# Exploring a nanobody interface with a Streptomyces ABM domain

The target, an ABM domain-containing protein from an unclassified Streptomyces: MPFHVRLRFGPPPSPAITGTWDSEATAERKFRGFIGRYGSRADVRIELLEETADGQLIVVRRWTKDHGEETRPRS

The starting design, a 125-residue nanobody: QVQLQESGGGLVQAGGSLRLSCAASGGTFSIALMGWFRQAPGKEREFVAASNKKLELTYYADSVRGRFTISRDNAKNTVYLEMNSLKPEDTAVYYCAAARSEDSLEVSEKNFDFWGQGTQVTVSS

Co-folded model of the target and the binder:
């Protein structure tokens, strides 16, 4: 199952920027790399996404400058 | 001097599909970001989609995400836009655009250095 990293610079409707990789390890490495390069920007949101069995994308981890790295809270 | 040549525009009925192509020539080794903007009559030119080969990223405007797919053929320095489930509001002149190999992720019009002449896409209801 593919894994995704999504970035936005500003609130919607700003474009969604997405990378897709075959392995979770690669996607996590890309996620952290993008945080290292762009994470200090006040307007950036960087998200690691997982595909559910029915094809929906769920944000598993998120970076913003104000909150740092967050893991999806259980509800 | 980089030149961009679009092709594939035309008339299609709503719900239909088109595939646009944009071939880059001249000094293309410096280009990492290629993509598409569009301009409908009376509106500002807006971003549609782009591909950055250096960063392995694709970019989609929310209005086209899920319906349009950008892809590239690096051997030909060509980018493609597959447009599915077309709507009358997709009617516009579509412009190919390219940017040098820089690390900027912004896709505003000002970040693109090279532009094609445009190809008309018309979606009838």
């Amino acid at each position: 199952m593919p894994f995704h990293v999504r970035l936005r610079f500003g609130p919607p409707p700003s474009p969604a920027i997405t990378g897709t990789w075959d392995s979770e390890a690669t996607a996590e490495r890309k996620f952290r790399g993008f945080i290292g390069r762009y994470g200090s920007r006040a307007d950036v949101r960087i998200e690691l996404l997982e595909e559910t069995a029915d094809g929906q994308l769920i944000v598993v981890r998120r970076w913003t400058k104000d909150h740092g790295e967050e893991t999806r809270p259980r509800s | 001097q980089v030149q961009l040549q679009e092709s594939g525009g035309g008339l299609v009925q709503a719900g239909g599909s088109l595939r646009l192509s944009c071939a880059a020539s001249g000094g293309t080794f410096s280009i990492a970001l290629m993509g598409w903007f569009r301009q409908a009559p009376g509106k500002e030119r807006e971003f549609v989609a782009a591909s950055n080969k250096k960063l392995e990223l694709t970019y989609y405007a929310d209005s086209v995400r899920g319906r349009f797919t950008i892809s590239r053929d690096n051997a030909k320095n060509t980018v493609y836009l597959e447009m599915n489930s077309l709507k009358p509001e997709d009617t516009a002149v579509y412009y190919c655009a390219a940017a040098r190999s820089e690390d900027s992720l912004e896709v505003s019009e000002k970040n693109f250095d090279f532009w094609g002449q445009g190809t008309q896409v018309t979606v009838s209801s």

The site combines target strands carrying Phe9, Ile17 and Trp21, a helical surface with Lys30, Phe34, Arg37 and Tyr38, and loop residues Pro15 and Arg41. The nanobody's CDR2 and adjoining framework form backbone hydrogen bonds with target Ala16 and Thr18, while CDR3 reaches target Phe9, Ile17, Arg37 and Tyr38.

Numbering is sequential along each chain, rather than by an antibody scheme. Every substitution is in the nanobody, and each variant is built from and compared with the best design so far. All structures and changes in binding are computed, not measured.

## 1. I31L, E106V, N111S

Predicted binding is greatly reduced, and the nanobody has no reliable placement. Ile31 in CDR1 and Glu106 and Asn111 in CDR3 make no steady target contact in the starting design, so lost contacts do not explain the result.

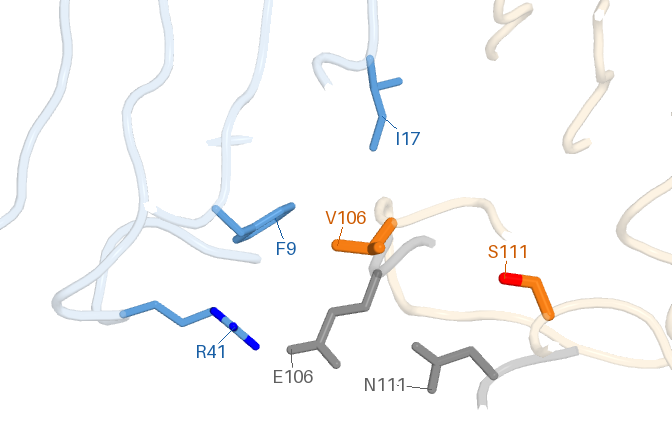
E106V and N111S near target Phe9, Ile17 and Arg41, with old side chains in gray, new ones in orange and target residues in blue. The close-ups each come from a single predicted structure, whose polar contacts are dashed; the text goes by what most predictions agree on, which may be fewer bonds.

## 2. L57R, T58A, D103L

This variant ranks far worse, with its position on the target uncertain. In CDR2, Arg replaces a leucine lying against target Ile17 and Phe34, and Ala removes a hydroxyl beside target Thr18. In CDR3, Leu cannot reproduce Asp103's salt bridge to target Arg37. Any of these could contribute.

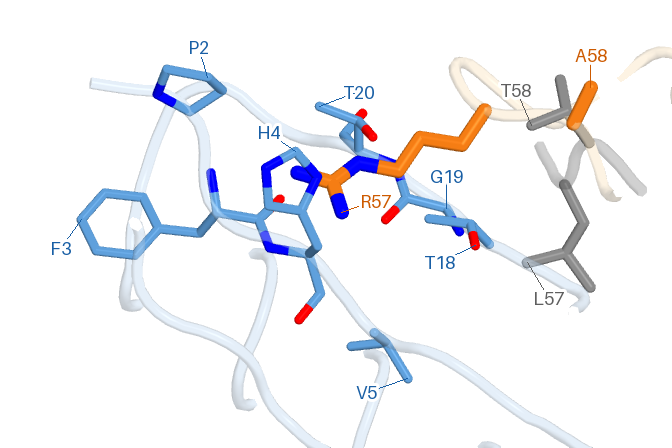
L57R and T58A, overlaid on the earlier pose, with target residues including Thr18, Gly19 and Thr20.

## 3. S101D

The modelled interaction gets stronger, and this becomes the best design so far. Neither Ser nor Asp at this CDR3 position touches the target steadily. Elsewhere, Leu57 gains contact with target Leu7, and framework Arg65 with target Ala16. The benefit may be indirect, through a small shift in how the nanobody sits.

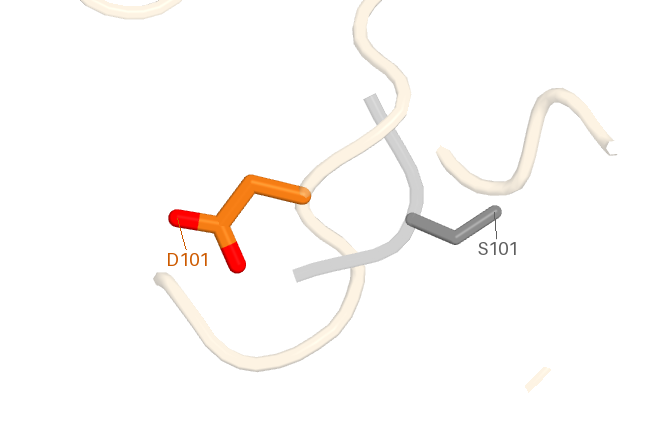
S101D, with no target residue near enough to draw.

## 4. L55Q, Y59L, L105P

Predicted affinity is much lower, and no dependable binding mode emerges. In CDR2, Leu55 only grazes target Trp21, Phe34 and Tyr38, while Tyr59 rests on target Ile17. CDR3's Leu105 nestles against target Phe9, Ile17 and Tyr38. Proline there would shorten the side chain and constrain the backbone, though its share of the loss is unknown.

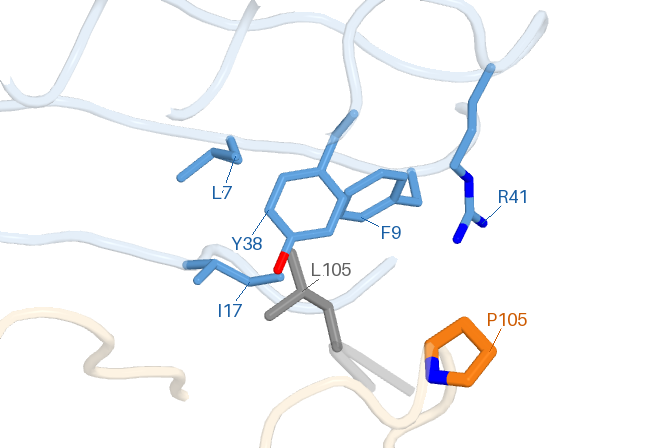
L105P, overlaid on the earlier pose, among target Leu7, Phe9, Ile17, Tyr38 and Arg41.

## 5. L55V, L57I, D103M

These substitutions are predicted to destabilize the complex severely, leaving its arrangement unclear. Val and Ile keep CDR2 hydrophobic but branch closer to the backbone than leucine, which may alter the fit around target Ile17 and Phe34. Met also removes the charge facing target Arg37.

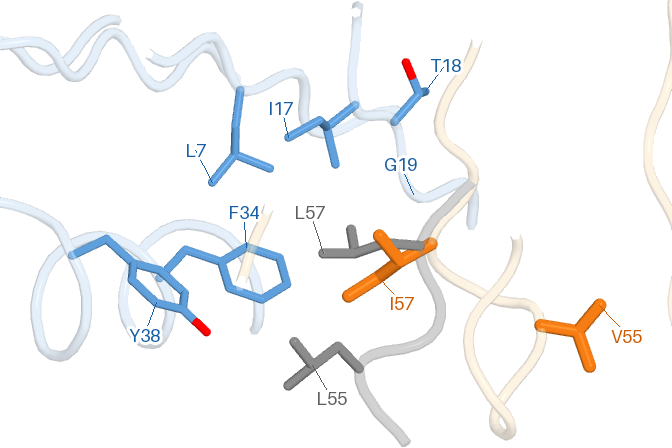
L57I and L55V, overlaid on the earlier pose, near target Leu7, Ile17, Phe34 and Tyr38.

## 6. L55I

The variant ranks far worse and cannot be placed with confidence. Leu55 merely brushes the target's aromatic residues, so its contacts hardly account for such a loss. Isoleucine is the same size, which suggests that side-chain shape matters here, perhaps to the conformation of CDR2.

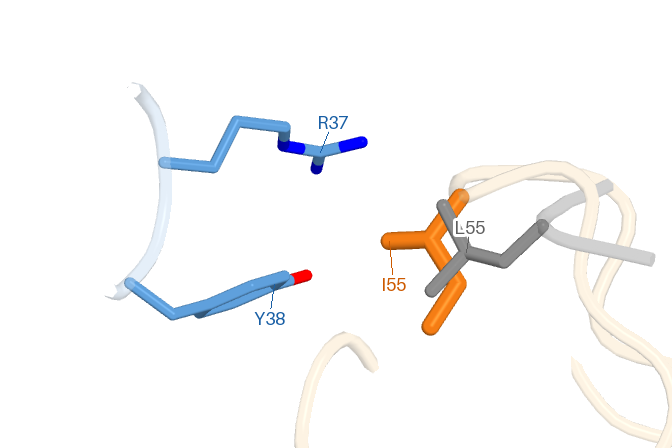
L55I beside target Arg37 and Tyr38.

## 7. E56G

Predicted binding is reduced. CDR2's Glu56 lies against target Trp21, hydrogen-bonds to it and forms a salt bridge with target Lys30. Glycine only skims the stretch from target Thr18 to Trp21, and Asp103 also loses its backbone hydrogen bond to target Tyr38. Glutamate's reach and charge both seem useful.

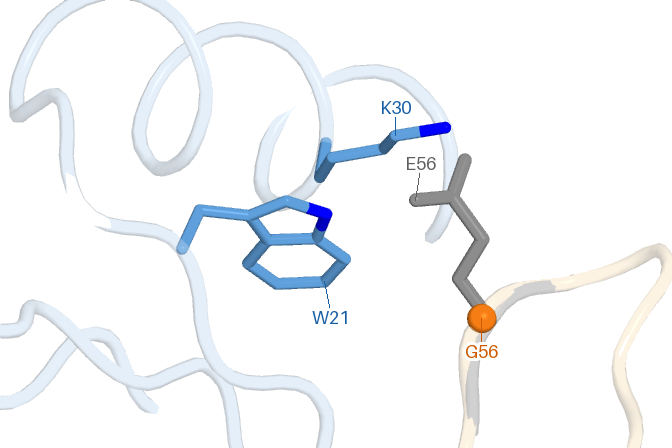
E56G with target Trp21 and Lys30.

## 8. E56L, L57S, L105V

The modelled interaction gets much weaker, with no trustworthy orientation. Leu56 cannot supply the polar bonds to target Trp21 and Lys30. Ser57 and Val105 both offer less hydrophobic surface than the leucines flanking target Ile17. The effects cannot be separated.

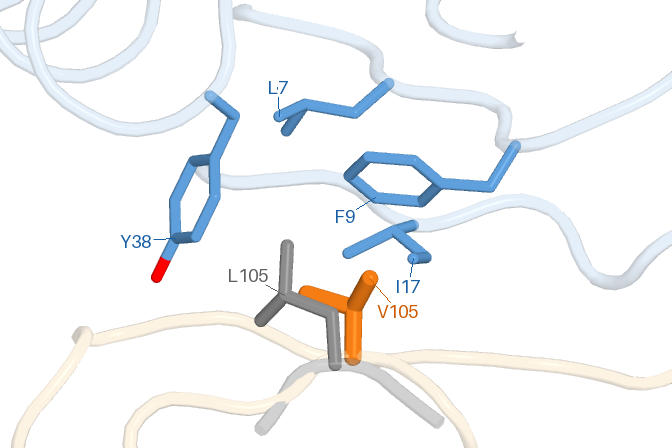
L105V, overlaid on the earlier pose, facing target Leu7, Phe9, Ile17 and Tyr38.

## 9. L57F

Predicted affinity is far lower, and the docking becomes uncertain. Leu57 fits against target Leu7, Ile17 and Phe34. Phenylalanine is also hydrophobic, but its broad, rigid ring may not suit that space. Hydrophobicity alone appears insufficient.

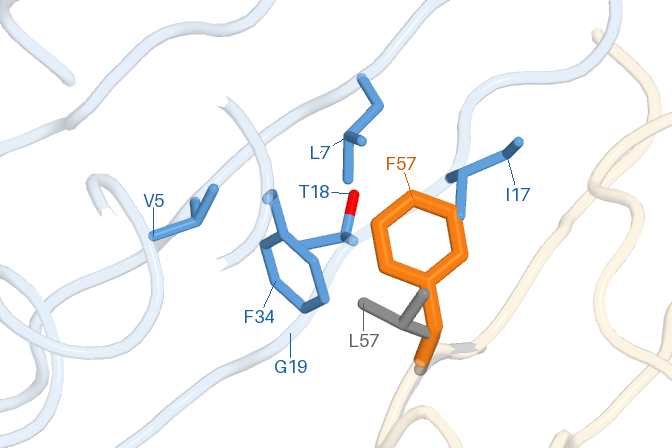
L57F, overlaid on the earlier pose, near target Leu7, Ile17 and Phe34.

## 10. E102R, S108P, E109P

Together these CDR3 substitutions are predicted to stabilize the complex, and they are carried forward. None of the original residues contacts the target steadily. Arg102 just grazes target Arg37, and neither proline makes a lasting contact. Leu57 actually loses its packing with target Leu7, as does Asp103 with target Arg37. The prolines might stiffen the loop in a useful shape, but the contacts do not explain the gain.

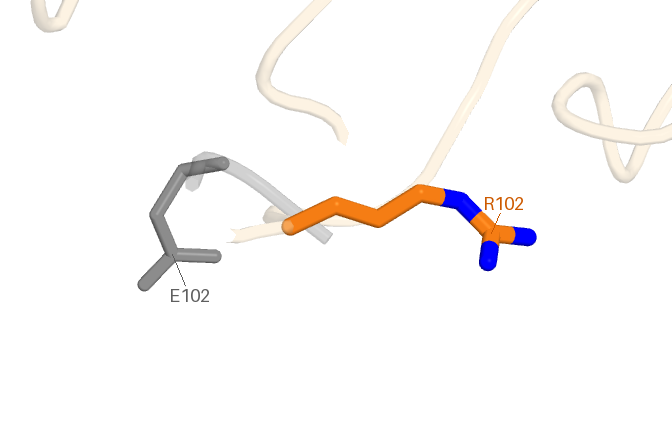
E102R, with no target residue within drawing range.

## 11. Y59E, L105F, E106M

This combination ranks far worse and yields no convincing docked structure. Glu59 puts a charge where tyrosine meets target Ile17, and Phe105 adds bulk beside target Phe9 and Tyr38. In the best design so far, Glu106 now leans on target Phe9 and pairs with target Arg41, despite the like charge of target Asp43 nearby. Methionine cannot keep that salt bridge.

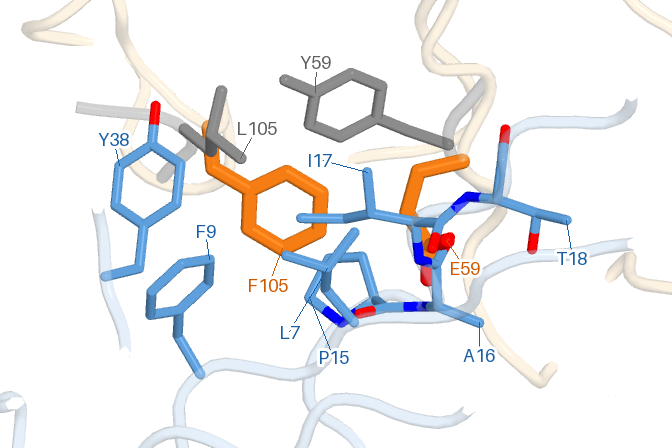
L105F and Y59E, overlaid on the earlier pose, with target residues including Phe9, Pro15, Ile17 and Tyr38.

## 12. K54F, N111R, D113Q

Predicted binding is improved, making this the best design so far. Position 54 in CDR2 and positions 111 and 113 in CDR3 have no steady target contact before or after. However, Leu57 regains packing with target Leu7, Asp103 with target Arg37, and Leu105 with target Ile17. Glu106 also no longer sits close to target Asp43. The group may help seat the loops, though no single substitution can be credited.

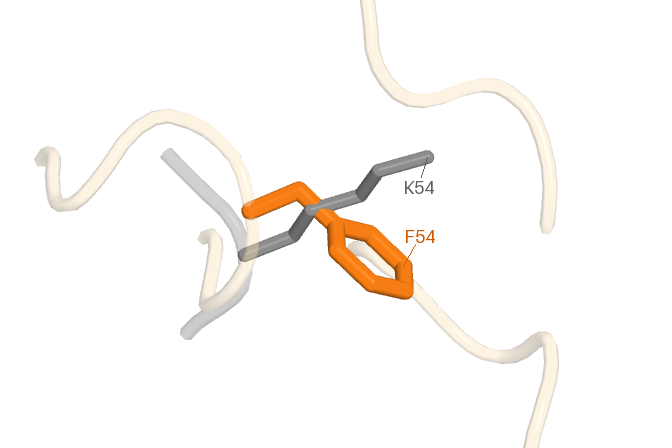
K54F, with no target residue close enough to show.

## 13. D103M

The modelled interaction gets much weaker. Methionine preserves the packing against target Arg37 and the backbone hydrogen bond to target Tyr38, but the salt bridge to that arginine disappears. Leu105 also loses contact with target Ile17. Negative charge therefore looks important at 103, as it does in light of the earlier variants that removed it.

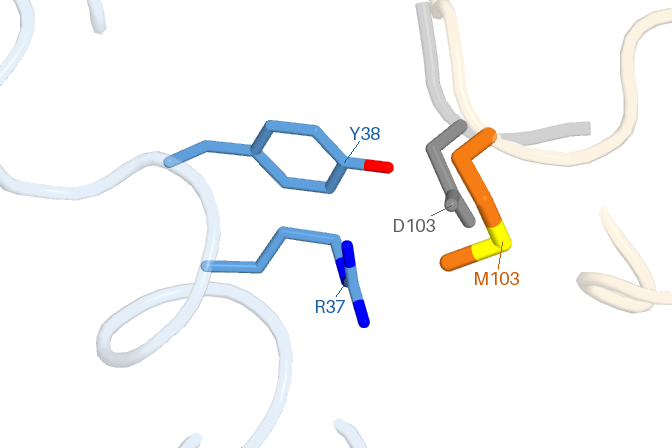
D103M next to target Arg37 and Tyr38.

## 14. L57V, Y59K, D103I

Predicted affinity is much lower, with no well-defined binding mode. Valine shortens the side chain facing target Leu7, Ile17 and Phe34, and lysine replaces a ring resting on target Pro15 and Ile17. Ile103 gives up the charge pairing with target Arg37, consistent with D103M, although all three substitutions may contribute.

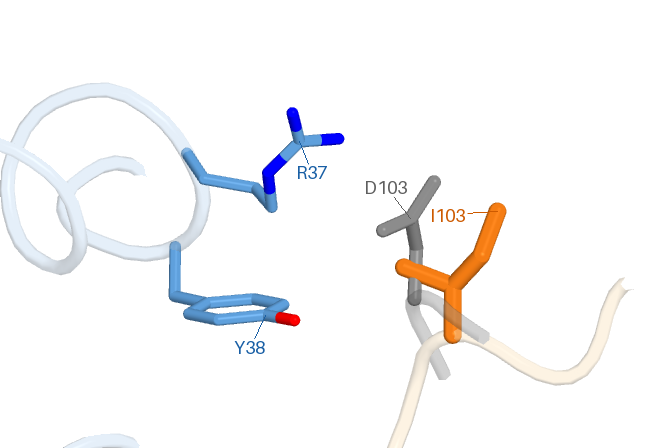
D103I, overlaid on the earlier pose, beside target Arg37 and Tyr38.

## 15. F54K, E106D, P109E

Predicted binding is sharply reduced. Positions 54 and 109 return to their starting residues, still without steady target contact. The shorter Asp106 keeps the salt bridge to target Arg41 but no longer packs against target Phe9. Glu56, Leu57 and Arg65 also lose their contacts with target Lys30, Leu7 and Ala16, respectively. Either the shortening or the reversions could underlie this wider loosening.

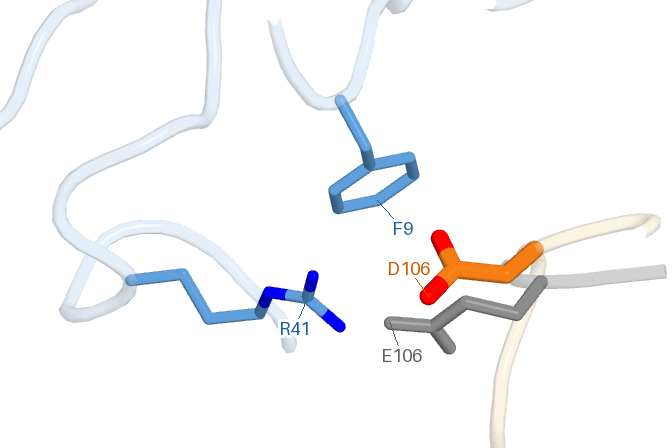
E106D with target Phe9 and Arg41.

## 16. L57I, L105A, E106G

The variant ranks far worse, and where it would sit is unclear. Ala105 and Gly106 strip away side chains that cover target Phe9 and reach target Ile17, Tyr38 and Arg41. Ile57 simultaneously reshapes CDR2's hydrophobic contact, so the loss cannot be assigned to one loop.

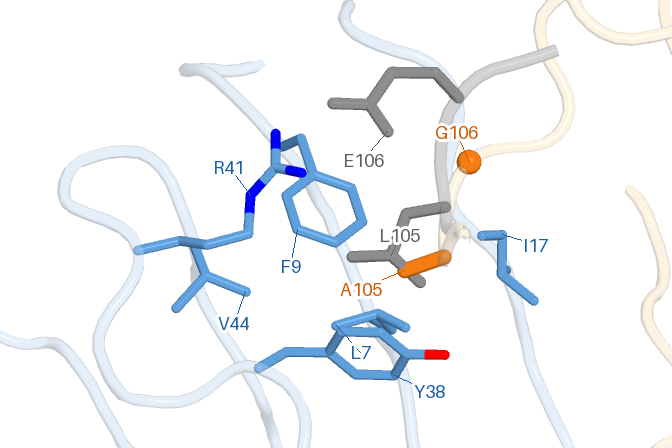
L105A and E106G with target residues including Phe9, Ile17, Tyr38 and Arg41.

## 17. L105R

This substitution is predicted to destabilize the complex greatly, and no reliable placement remains. Leu105 occupies a hydrophobic patch formed by target Phe9, Ile17 and Tyr38. Arginine probably fits poorly there, bringing a longer side chain and a positive charge close to target Arg41.

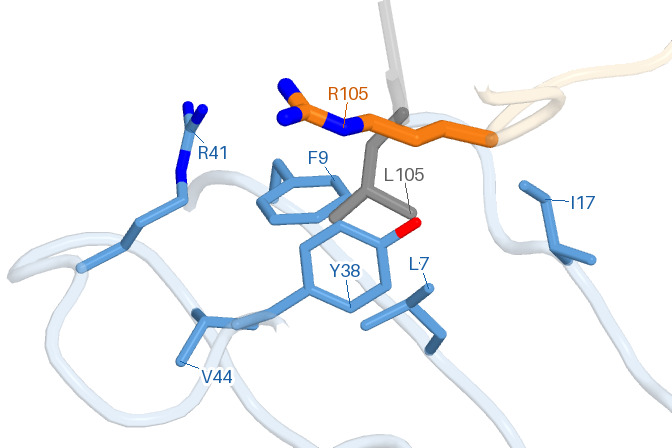
L105R amid target Leu7, Phe9, Ile17, Tyr38, Arg41 and Val44.

## 18. L57Y, T58D, L105M

The modelled interaction gets far weaker, leaving the nanobody's orientation in doubt. Tyr57 introduces a ring where phenylalanine already fared poorly. Asp58 places a charge where threonine hydrogen-bonds to the backbone of target Thr18. Met105 stays hydrophobic but lacks leucine's branching, and its own effect is unresolved.

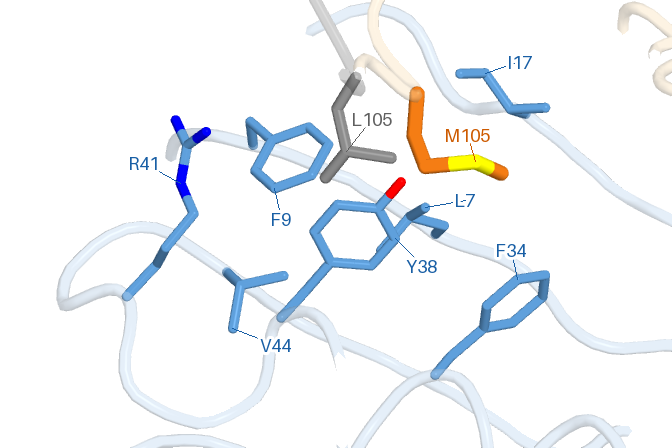
L105M with target residues including Phe9, Ile17, Phe34 and Tyr38.

## The final design

Variant 12 is the best overall, with a confidently modelled interface and far higher predicted affinity than the start. It carries K54F, S101D, E102R, S108P, E109P, N111R and D113Q.

Its sequence: QVQLQESGGGLVQAGGSLRLSCAASGGTFSIALMGWFRQAPGKEREFVAASNKFLELTYYADSVRGRFTISRDNAKNTVYLEMNSLKPEDTAVYYCAAARDRDSLEVPPKRFQFWGQGTQVTVSS

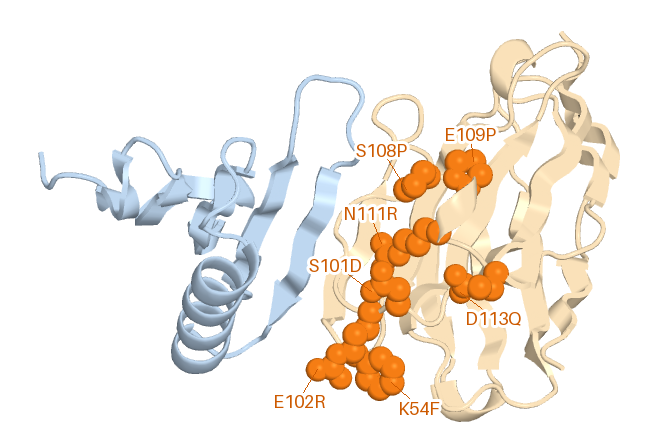
The whole final complex, with the target in pale blue, the nanobody in pale orange and side chains that differ from the start as orange spheres.

## What this target wants from a binder

The predictions favor leucine at nanobody position 57, against target Leu7, Ile17 and Phe34, and at 105, against target Phe9, Ile17 and Tyr38. They also favor Leu55, which rests on target Phe34 in the final model.

Around this hydrophobic center, they favor acidic side chains: Asp103 for target Arg37, Glu56 for target Lys30 and Trp21, and, less certainly, Glu106 for target Arg41 and Phe9. Thr58 and Tyr60 supply backbone pairing, Phe47 and Tyr59 cover target Pro15, and Asp62 pairs with target Arg8, though none of these is tested alone.

The single substitutions argue against Ile at 55, an aromatic ring at 57, Arg at 105, and removing the acidic side chain at 56 or 103. Every predicted gain comes from CDR positions with little or no direct target contact, so the models favor preserving the contacting residues and exploring the loops around them.